# A nanobody against Cmr5, side chain by side chain

The target was the CRISPR type III-B/RAMP module-associated protein Cmr5, from Pseudomonadota.

Target sequence: MTTQNLPTMDQERARFALARIEAISKKDAVIQAEVRRYINGLPALIHMNGLGQAMAFYRSKSKGDDKKETSHKLIYDILGLWLCGKDSKGRIFSSSNDLLAAITQSDMQHYMAAQNEAQAVLEWLKKFAVALLATEEAKHE

Starting nanobody, numbered sequentially rather than by an antibody scheme: DVQLQASGGGSVQAGGSLRLSCVASQNASEFSLVGWYRQVPGSQRERVALIFNDTLFYAGSVEGRFTISRDNAKNSIYLQMNNLKPEDSAVYYCRATRGKSYWGQGTQVTVSS

Computed backbone of the complex, before any changes:
């Protein structure tokens, strides 16, 4: 039996990540630069604080009207689509389509699986964000 | 800056084939992402095919019919288009990316029924 004719899980992550970043690449350059920067830092945030705290932070930043809050919402929704979406190849949670709600209802096994899967798909999201999204040189770091 | 020159477009009947070429003015091996996009008037440019870190990505509508390739020795990116359909009619643009994206000028493909 050969698996060469079936997409690997990593290929599914890459296809998903490409589609999501391409959608962002059509948005305002400020949003693109913010998403690029935030995605680059998110794996470390998850590593240091865990998926739950990282997503709670992103959700708290998703409620305002400014462009930073829009960029956090975009990333929160991307991870929600991957981990919770009904037709997602990376689906871990079936209890809710809202990522933070699903995390708070999960057992440890599903929580750890989701954290590992979030890190795996973020590797591809980072790569495509660097390759396809604009940079913004007007801001201090 | 990098310049990309696209060519190979033309008119063909449905079921036919075309091969698009894109020549870069600089060493093509330096680009981490190369690809072909297409655009019909009034629509946004859409991805047709990409090569990114040796992984190939195709739009679903062209998978199995189109093949992207590159030849770094010739600084060239190709799109082999087989079994063409009228809905493939568009201006085709090549893209190459290293920190910044560079685009070709476009080449028209017209497929008649």
């Amino acid at each position: 039996m050969t698996t060469q004719n079936l997409p690997t899980m990593d290929q599914e992550r890459a296809r998903f990540a490409l589609a999501r970043i391409e959608a962002i690449s059509k948005k305002d350059a400020v949003i693109q630069a913010e998403v690029r920067r935030y995605i680059n830092g998110l794996p470390a945030l998850i590593h240091m604080n865990g998926l739950g705290q990282a997503m709670a932070f992103y959700r708290s930043k998703s409620k305002g009207d400014d462009k930073k809050e829009t960029s956090h919402k975009l990333i929160y929704d991307i991870l929600g689509l991957w981990l919770c979406g009904k037709d997602s190849k990376g689906r871990i949670f079936s209890s809710s389509n809202d990522l933070l709600a699903a995390i708070t209802q999960s057992d440890m096994q599903h929580y750890m699986a989701a954290q590992n899967e979030a890190q795996a798909v973020l590797e591809w999201l980072k790569k495509f964000a660097v390759a396809l999204l604009a940079t913004e040189e007007a801001k201090h770091e | 800056d990098v310049q990309l020159q696209a060519s190979g477009g033309g008119s063909v009947q449905a079921g036919g084939s075309l091969r698009l070429s894109c020549v870069a003015s600089q060493n093509a091996s330096e680009f981490s992402l190369v690809g072909w996009y297409r655009q019909v008037p009034g629509s946004q440019r859409e991805r047709v095919a990409l090569i990114f870190n040796d992984t190939l990505f195709y739009a679903g509508s062209v998978e199995g019919r189109f093949t992207i390739s590159r030849d770094n020795a010739k600084n060239s990116i190709y799109l082999q288009m087989n079994n063409l359909k009228p809905e493939d009619s568009a201006v085709y643009y090549c893209r190459a990316t290293r920190g910044k994206s560079y685009w070709g000028q476009g080449t028209q493909v017209t497929v008649s029924s």

Every structure here, and every gain or loss, was estimated by computation rather than measured.

## CDR2 and its neighbors

The first mutant changed the nanobody's phenylalanine 52 to arginine in CDR2 and threonine 97 to methionine in CDR3, and was computed to be strongly unfavorable. In the starting design, Phe52 nestled among the target's Trp124, Lys127, Phe128 and Ala131, while Thr97 touched that same alanine. The mutant could not be placed reliably on the target. A positive charge probably suited this greasy, lysine-edged patch poorly, though the methionine may have contributed.

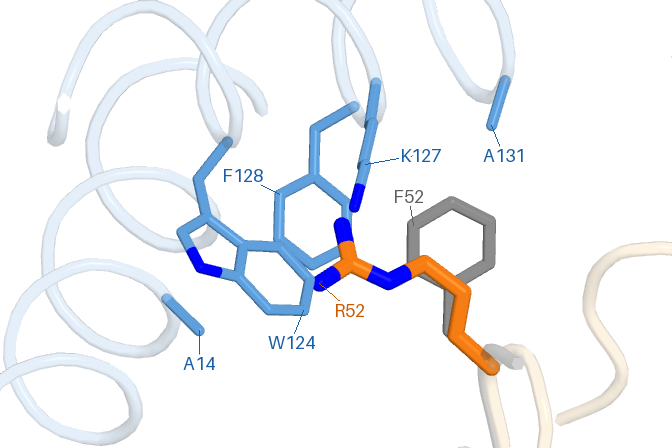
Phenylalanine 52 to arginine, overlaid on the earlier pose, with the old side chain gray, the new one orange, and target residues Ala14, Trp124, Lys127, Phe128 and Ala131 blue. In every panel, a dashed line is a polar contact in that particular model; the text goes by what most predictions agree on, which may be fewer bonds.

Changing threonine 55 to arginine in CDR2 was computed to be favorable, and this mutant became the current lead. Threonine had only grazed the target's Trp124. Arginine lay against that ring and formed a salt bridge with the target's Asp10, so its longer reach, its charge or both may have helped.

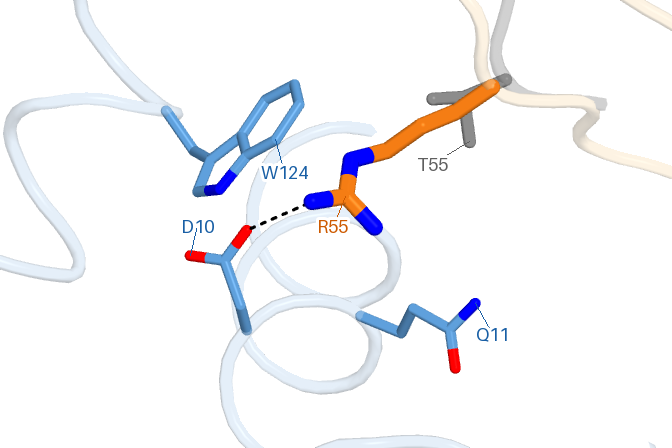
Threonine 55 to arginine, with target residues Asp10, Gln11 and Trp124.

Next came asparagine 53 to glutamate and aspartate 54 to glycine, a CDR2 pair that was computed to be favorable and joined Arg55 in the current lead. Glu53 preserved the asparagine's contact with the target's Trp124 and added a salt bridge to nearby Lys127. Position 54 made no lasting contact before or after. The new charge pair was a plausible cause, but glycine could also have eased the turn of the loop.

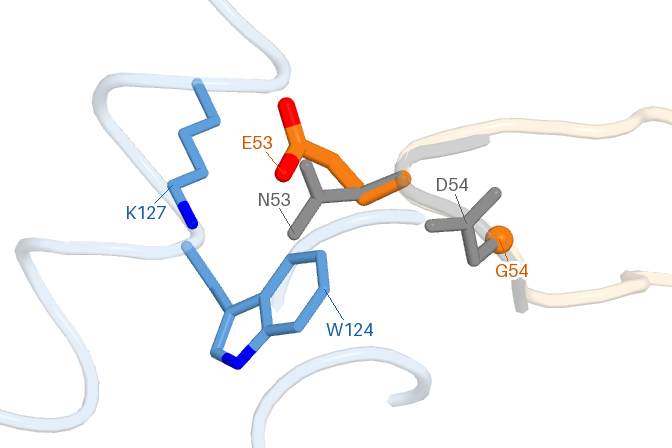
Asparagine 53 to glutamate and aspartate 54 to glycine, near target residues Trp124 and Lys127.

Two charge reversals, glutamate 53 to arginine and arginine 55 to aspartate, were together computed to be unfavorable. Arg53 put a positive charge beside the target's Lys127, where a salt bridge had been. The short Asp55 lost the bridge to the target's Asp10 and hardly reached Trp124. Both mutations seemed mismatched to the local charges, and neither was kept.

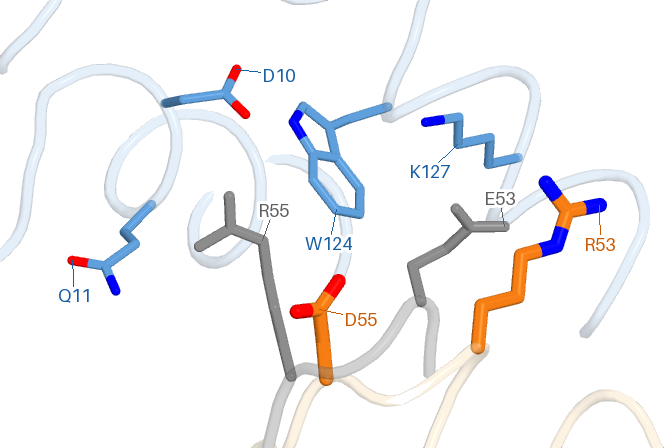
Glutamate 53 to arginine and arginine 55 to aspartate, with target residues Asp10, Gln11, Trp124 and Lys127.

A mutant combining arginine 55 to glutamine with phenylalanine 57 to glutamate, also in CDR2, was computed to be strongly unfavorable. Phe57 had covered the target's Ala14, Leu18 and Phe128. Glutamate retained only Leu18 of these, although it gained a salt bridge to the target's Arg15. Gln55 rested on the target's Gln11, Ala14 and Trp124, without the bridge to Asp10. The new charge pair was probably poor compensation for uncovering a hydrophobic surface.

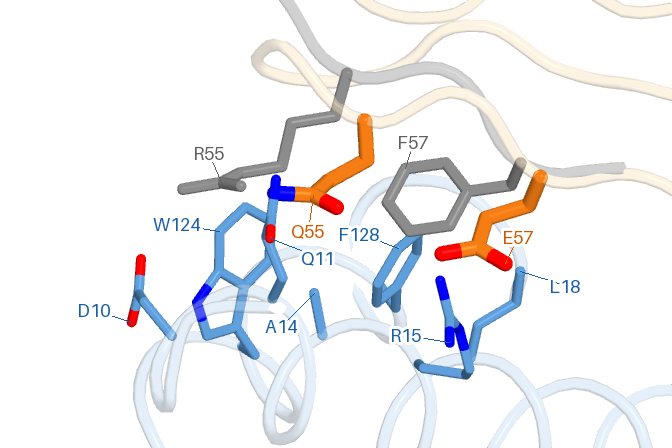
Arginine 55 to glutamine and phenylalanine 57 to glutamate, with target residues including Gln11, Ala14, Arg15, Leu18, Trp124 and Phe128.

Phenylalanine 52 to asparagine, paired with arginine 95 to serine in CDR3, was computed to be highly unfavorable, and no dependable model of the complex emerged. Arg95 had merely brushed the target's Ala131 and Leu132. Suspicion therefore fell mainly on position 52, where a small polar amide replaced a well-packed ring, though the two effects were not separated.

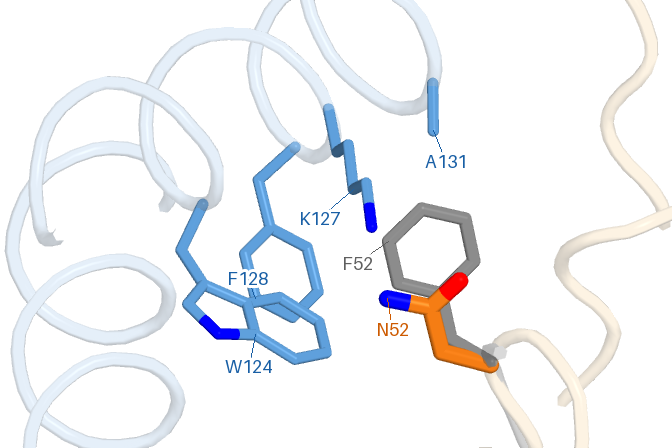
Phenylalanine 52 to asparagine, overlaid on the earlier pose beside target residues Trp124, Lys127, Phe128 and Ala131.

Changing arginine 55 to methionine and threonine 97 to valine was computed to be favorable, and both mutations entered the current lead alongside Glu53 and Gly54. Met55 gave up the salt bridge to the target's Asp10 but lay against Gln11 and Trp124. Val97 met the target's Ala131 as threonine had, with a methyl group in place of the hydroxyl, and the nanobody's Phe57 gained contact with the target's Arg15.

The Asp10 bridge was evidently dispensable. Arginine and methionine both offered a long chain able to reach Trp124, which may have mattered more than charge, although valine's better match to a nonpolar neighbor could also explain this gain.

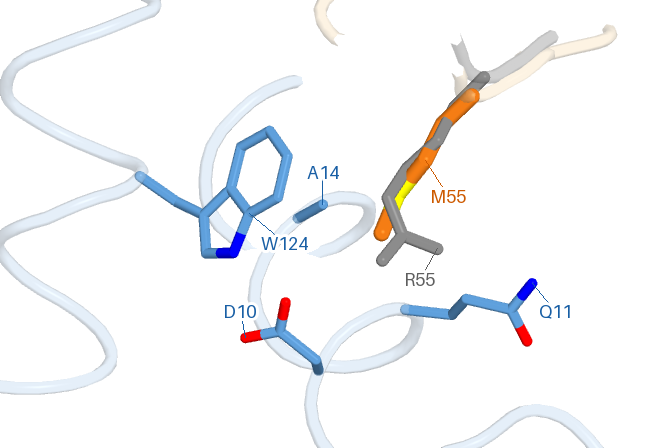
Arginine 55 to methionine, with target residues Asp10, Gln11, Ala14 and Trp124.

## Around the target's Leu18 and Phe128

Two hydrophobic swaps in CDR2, leucine 50 to methionine and phenylalanine 52 to leucine, were computed to be unfavorable as a pair. Met50 still touched the target's Leu18, but Leu52 reached only Phe128 in the patch the ring had covered. The nanobody's Glu53 also slipped off Trp124, and its Phe57 off Arg15. New polar links, from nanobody Gln44 to target Lys26 and from nanobody Glu63 to target Arg15, apparently did not offset the lost packing.

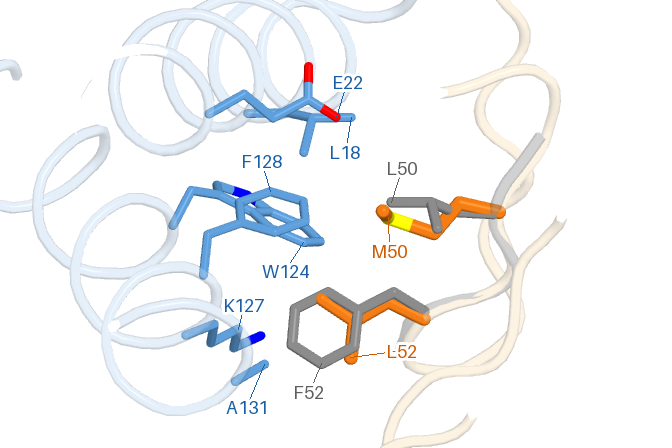
Leucine 50 to methionine and phenylalanine 52 to leucine, with target residues including Leu18, Trp124, Lys127, Phe128 and Ala131.

With leucine 50 to tyrosine and phenylalanine 57 to leucine, the result was computed to be strongly unfavorable. Both original residues had leaned on the target's Leu18, and the mutant had no trustworthy placement. Tyrosine may have crowded that spot while leucine underfilled its own, but there were no contacts to confirm this.

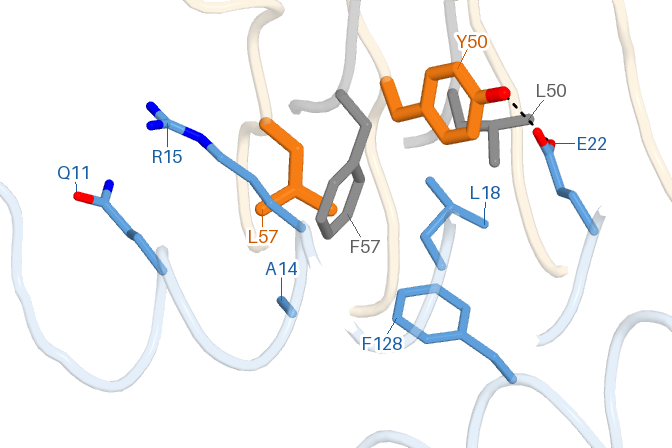
Leucine 50 to tyrosine and phenylalanine 57 to leucine, with target residues including Ala14, Arg15, Leu18, Glu22 and Phe128.

Leucine 50 to proline, again with phenylalanine 57 to leucine, was computed to be unfavorable by a wide margin. Pro50 scarcely reached the target's Leu18, while Leu57 held Ala14, Leu18 and Phe128 but lost Arg15. Farther away, the nanobody's Leu33 left the target's Leu132, and its framework Arg47 lost both packing and a salt bridge with the target's Glu22. Nanobody Tyr37 and Gln44 formed new hydrogen bonds to target Glu22 and Lys26, respectively. Such scattered changes suggested a shifted interface, perhaps because proline distorted the strand.

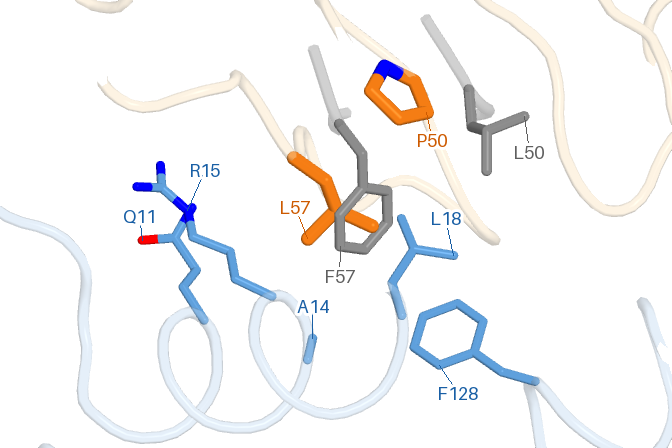
Leucine 50 to proline and phenylalanine 57 to leucine, with target residues Gln11, Ala14, Arg15, Leu18 and Phe128.

On its own, phenylalanine 57 to methionine was computed to be strongly unfavorable. Methionine kept the target's Ala14, Leu18 and Phe128 but not Arg15. Elsewhere, the nanobody's Met55 gained Ala14 and its Glu53 lost Trp124. These modest shifts did not readily explain so large a penalty; the site may have needed the broad, rigid face of a ring.

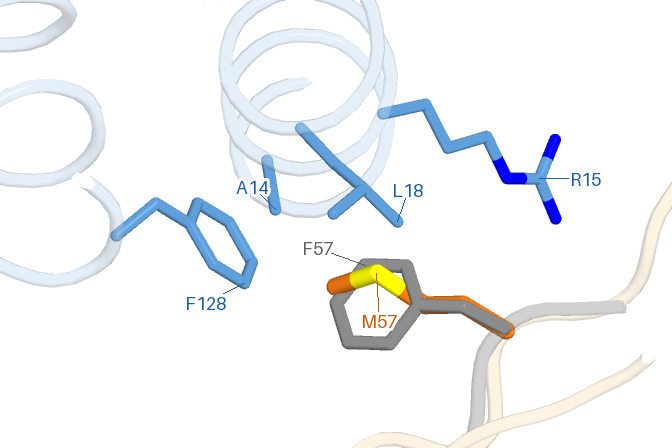
Phenylalanine 57 to methionine, with target residues Ala14, Arg15, Leu18 and Phe128.

## Along the target's helix from Trp124 to Leu132

The mutant carrying glutamate 53 to proline and valine 97 to leucine was computed to be highly unfavorable, and its position on the target was uncertain. Proline removed the charge that had paired with the target's Lys127 and may have bent CDR2. Leucine added bulk where valine had met the target's Ala131. Either could have been responsible.

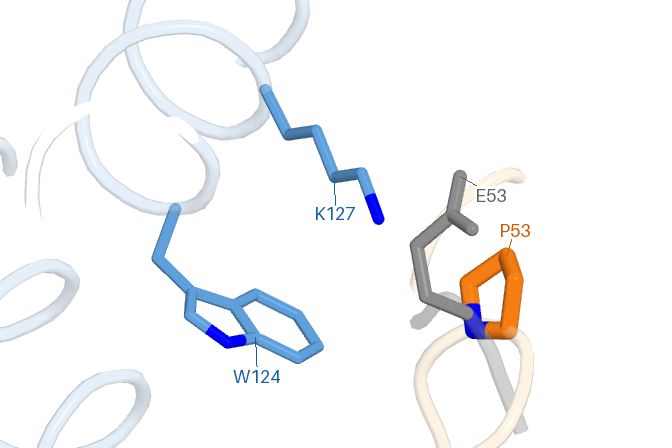
Glutamate 53 to proline, with target residues Trp124 and Lys127.

In CDR1, the single mutation leucine 33 to arginine was computed to be strongly unfavorable. Leu33 had rested against the target's Leu132. Arginine instead lay on neighboring Ala131 and hydrogen-bonded to its backbone, while the nanobody's Val97 lost its hold on that alanine. New contacts from nanobody Met55 to target Asp10 and from nanobody Glu63 to target Arg15 did not rescue the mutant. This end of the site seemed to prefer compact, nonpolar partners.

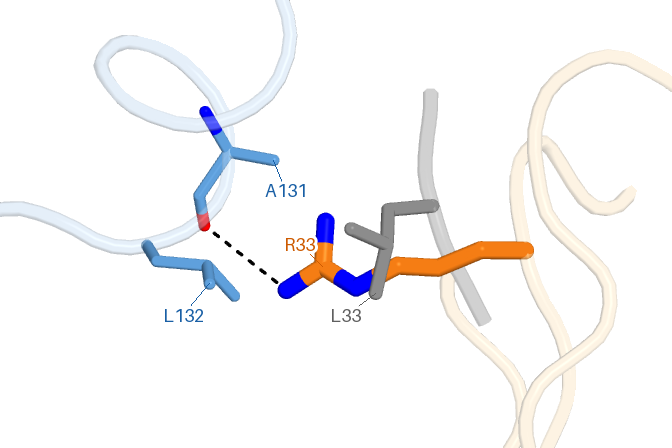
Leucine 33 to arginine, with target residues Ala131 and Leu132.

Taken together, leucine 33 to phenylalanine and glutamate 53 to isoleucine were computed to be very unfavorable. Phe33 touched both Ala131 and Leu132 on the target, but the nanobody's Val97 again lost Ala131, suggesting that larger residues at 33 displaced it. Ile53 still touched the target's Lys127, but without a salt bridge or the Trp124 contact, so the blame may have been shared.

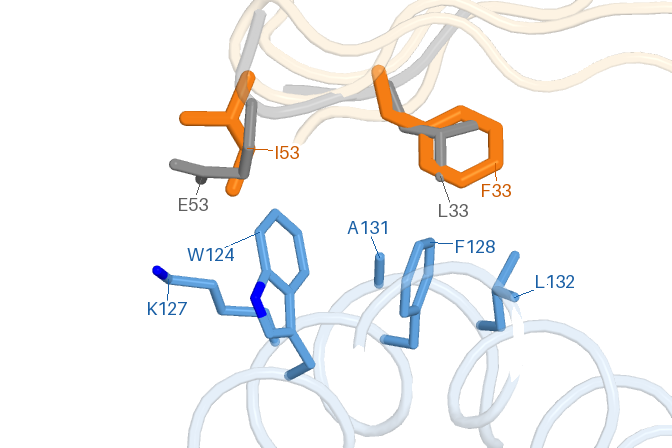
Leucine 33 to phenylalanine and glutamate 53 to isoleucine, with target residues Trp124, Lys127, Phe128, Ala131 and Leu132.

Changing phenylalanine 52 to tryptophan and glutamate 53 to glutamine was computed to be strongly unfavorable. The bigger ring kept the target's Trp124, Lys127 and Phe128 but missed Ala131. Neutral Gln53 made no persistent contact, forfeiting the salt bridge to Lys127. A poorer fit, the lost charge or both could have accounted for the drop.

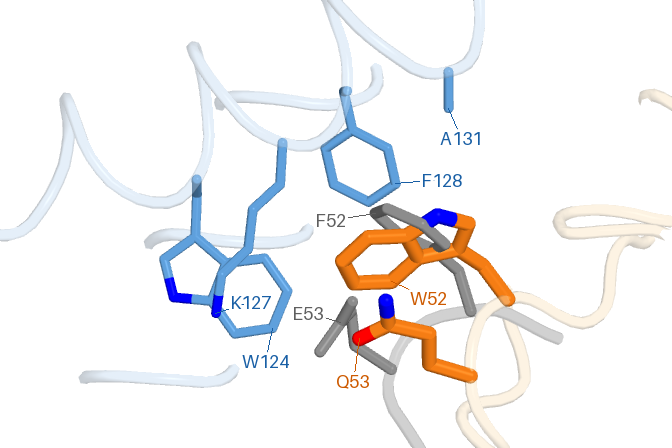
Phenylalanine 52 to tryptophan and glutamate 53 to glutamine, with target residues Trp124, Lys127, Phe128 and Ala131.

## The whole interface

The best design carried asparagine 53 to glutamate, aspartate 54 to glycine, threonine 55 to methionine and threonine 97 to valine. It was computed to be far more favorable than the start, with a confidently predicted interface.

Final sequence: DVQLQASGGGSVQAGGSLRLSCVASQNASEFSLVGWYRQVPGSQRERVALIFEGMLFYAGSVEGRFTISRDNAKNSIYLQMNNLKPEDSAVYYCRAVRGKSYWGQGTQVTVSS

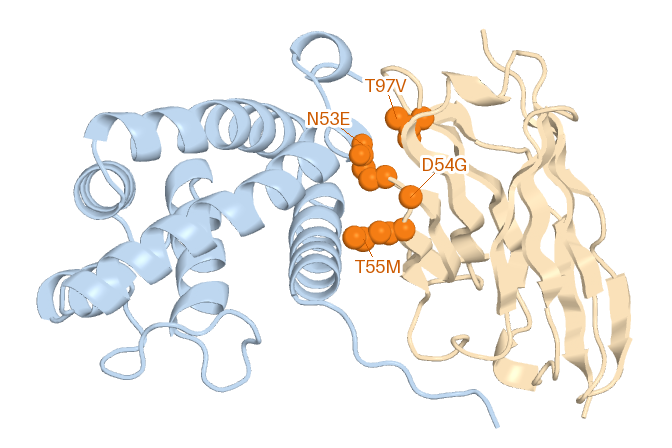
The final complex, with the target pale blue, the nanobody pale orange and the side chains that differ from the start as orange spheres.

The predictions favored a hydrophobic center laid across Cmr5's helices. The nanobody's Phe52 covered the target's Trp124, Lys127, Phe128 and Ala131, and its Phe57 covered Ala14, Arg15, Leu18 and Phe128. Modest aliphatic side chains flanked them, with nanobody Leu50, Leu33 and Val97 meeting target Leu18, Leu132 and Ala131, respectively.

Around that center, they favored a nanobody with glutamate at 53 facing the target's Lys127, accompanied by glycine at 54, and a long side chain at 55 against the target's Trp124. Framework Glu46 and Arg47 supplied salt bridges to the target's Lys26 and Glu22.

They argued against replacing either phenylalanine, enlarging residue 33, removing the negative charge at 53, or putting proline into CDR2, although only methionine at 57 and arginine at 33 were isolated as harmful. Polar contacts gained at the expense of hydrophobic packing in the center did not improve predicted binding.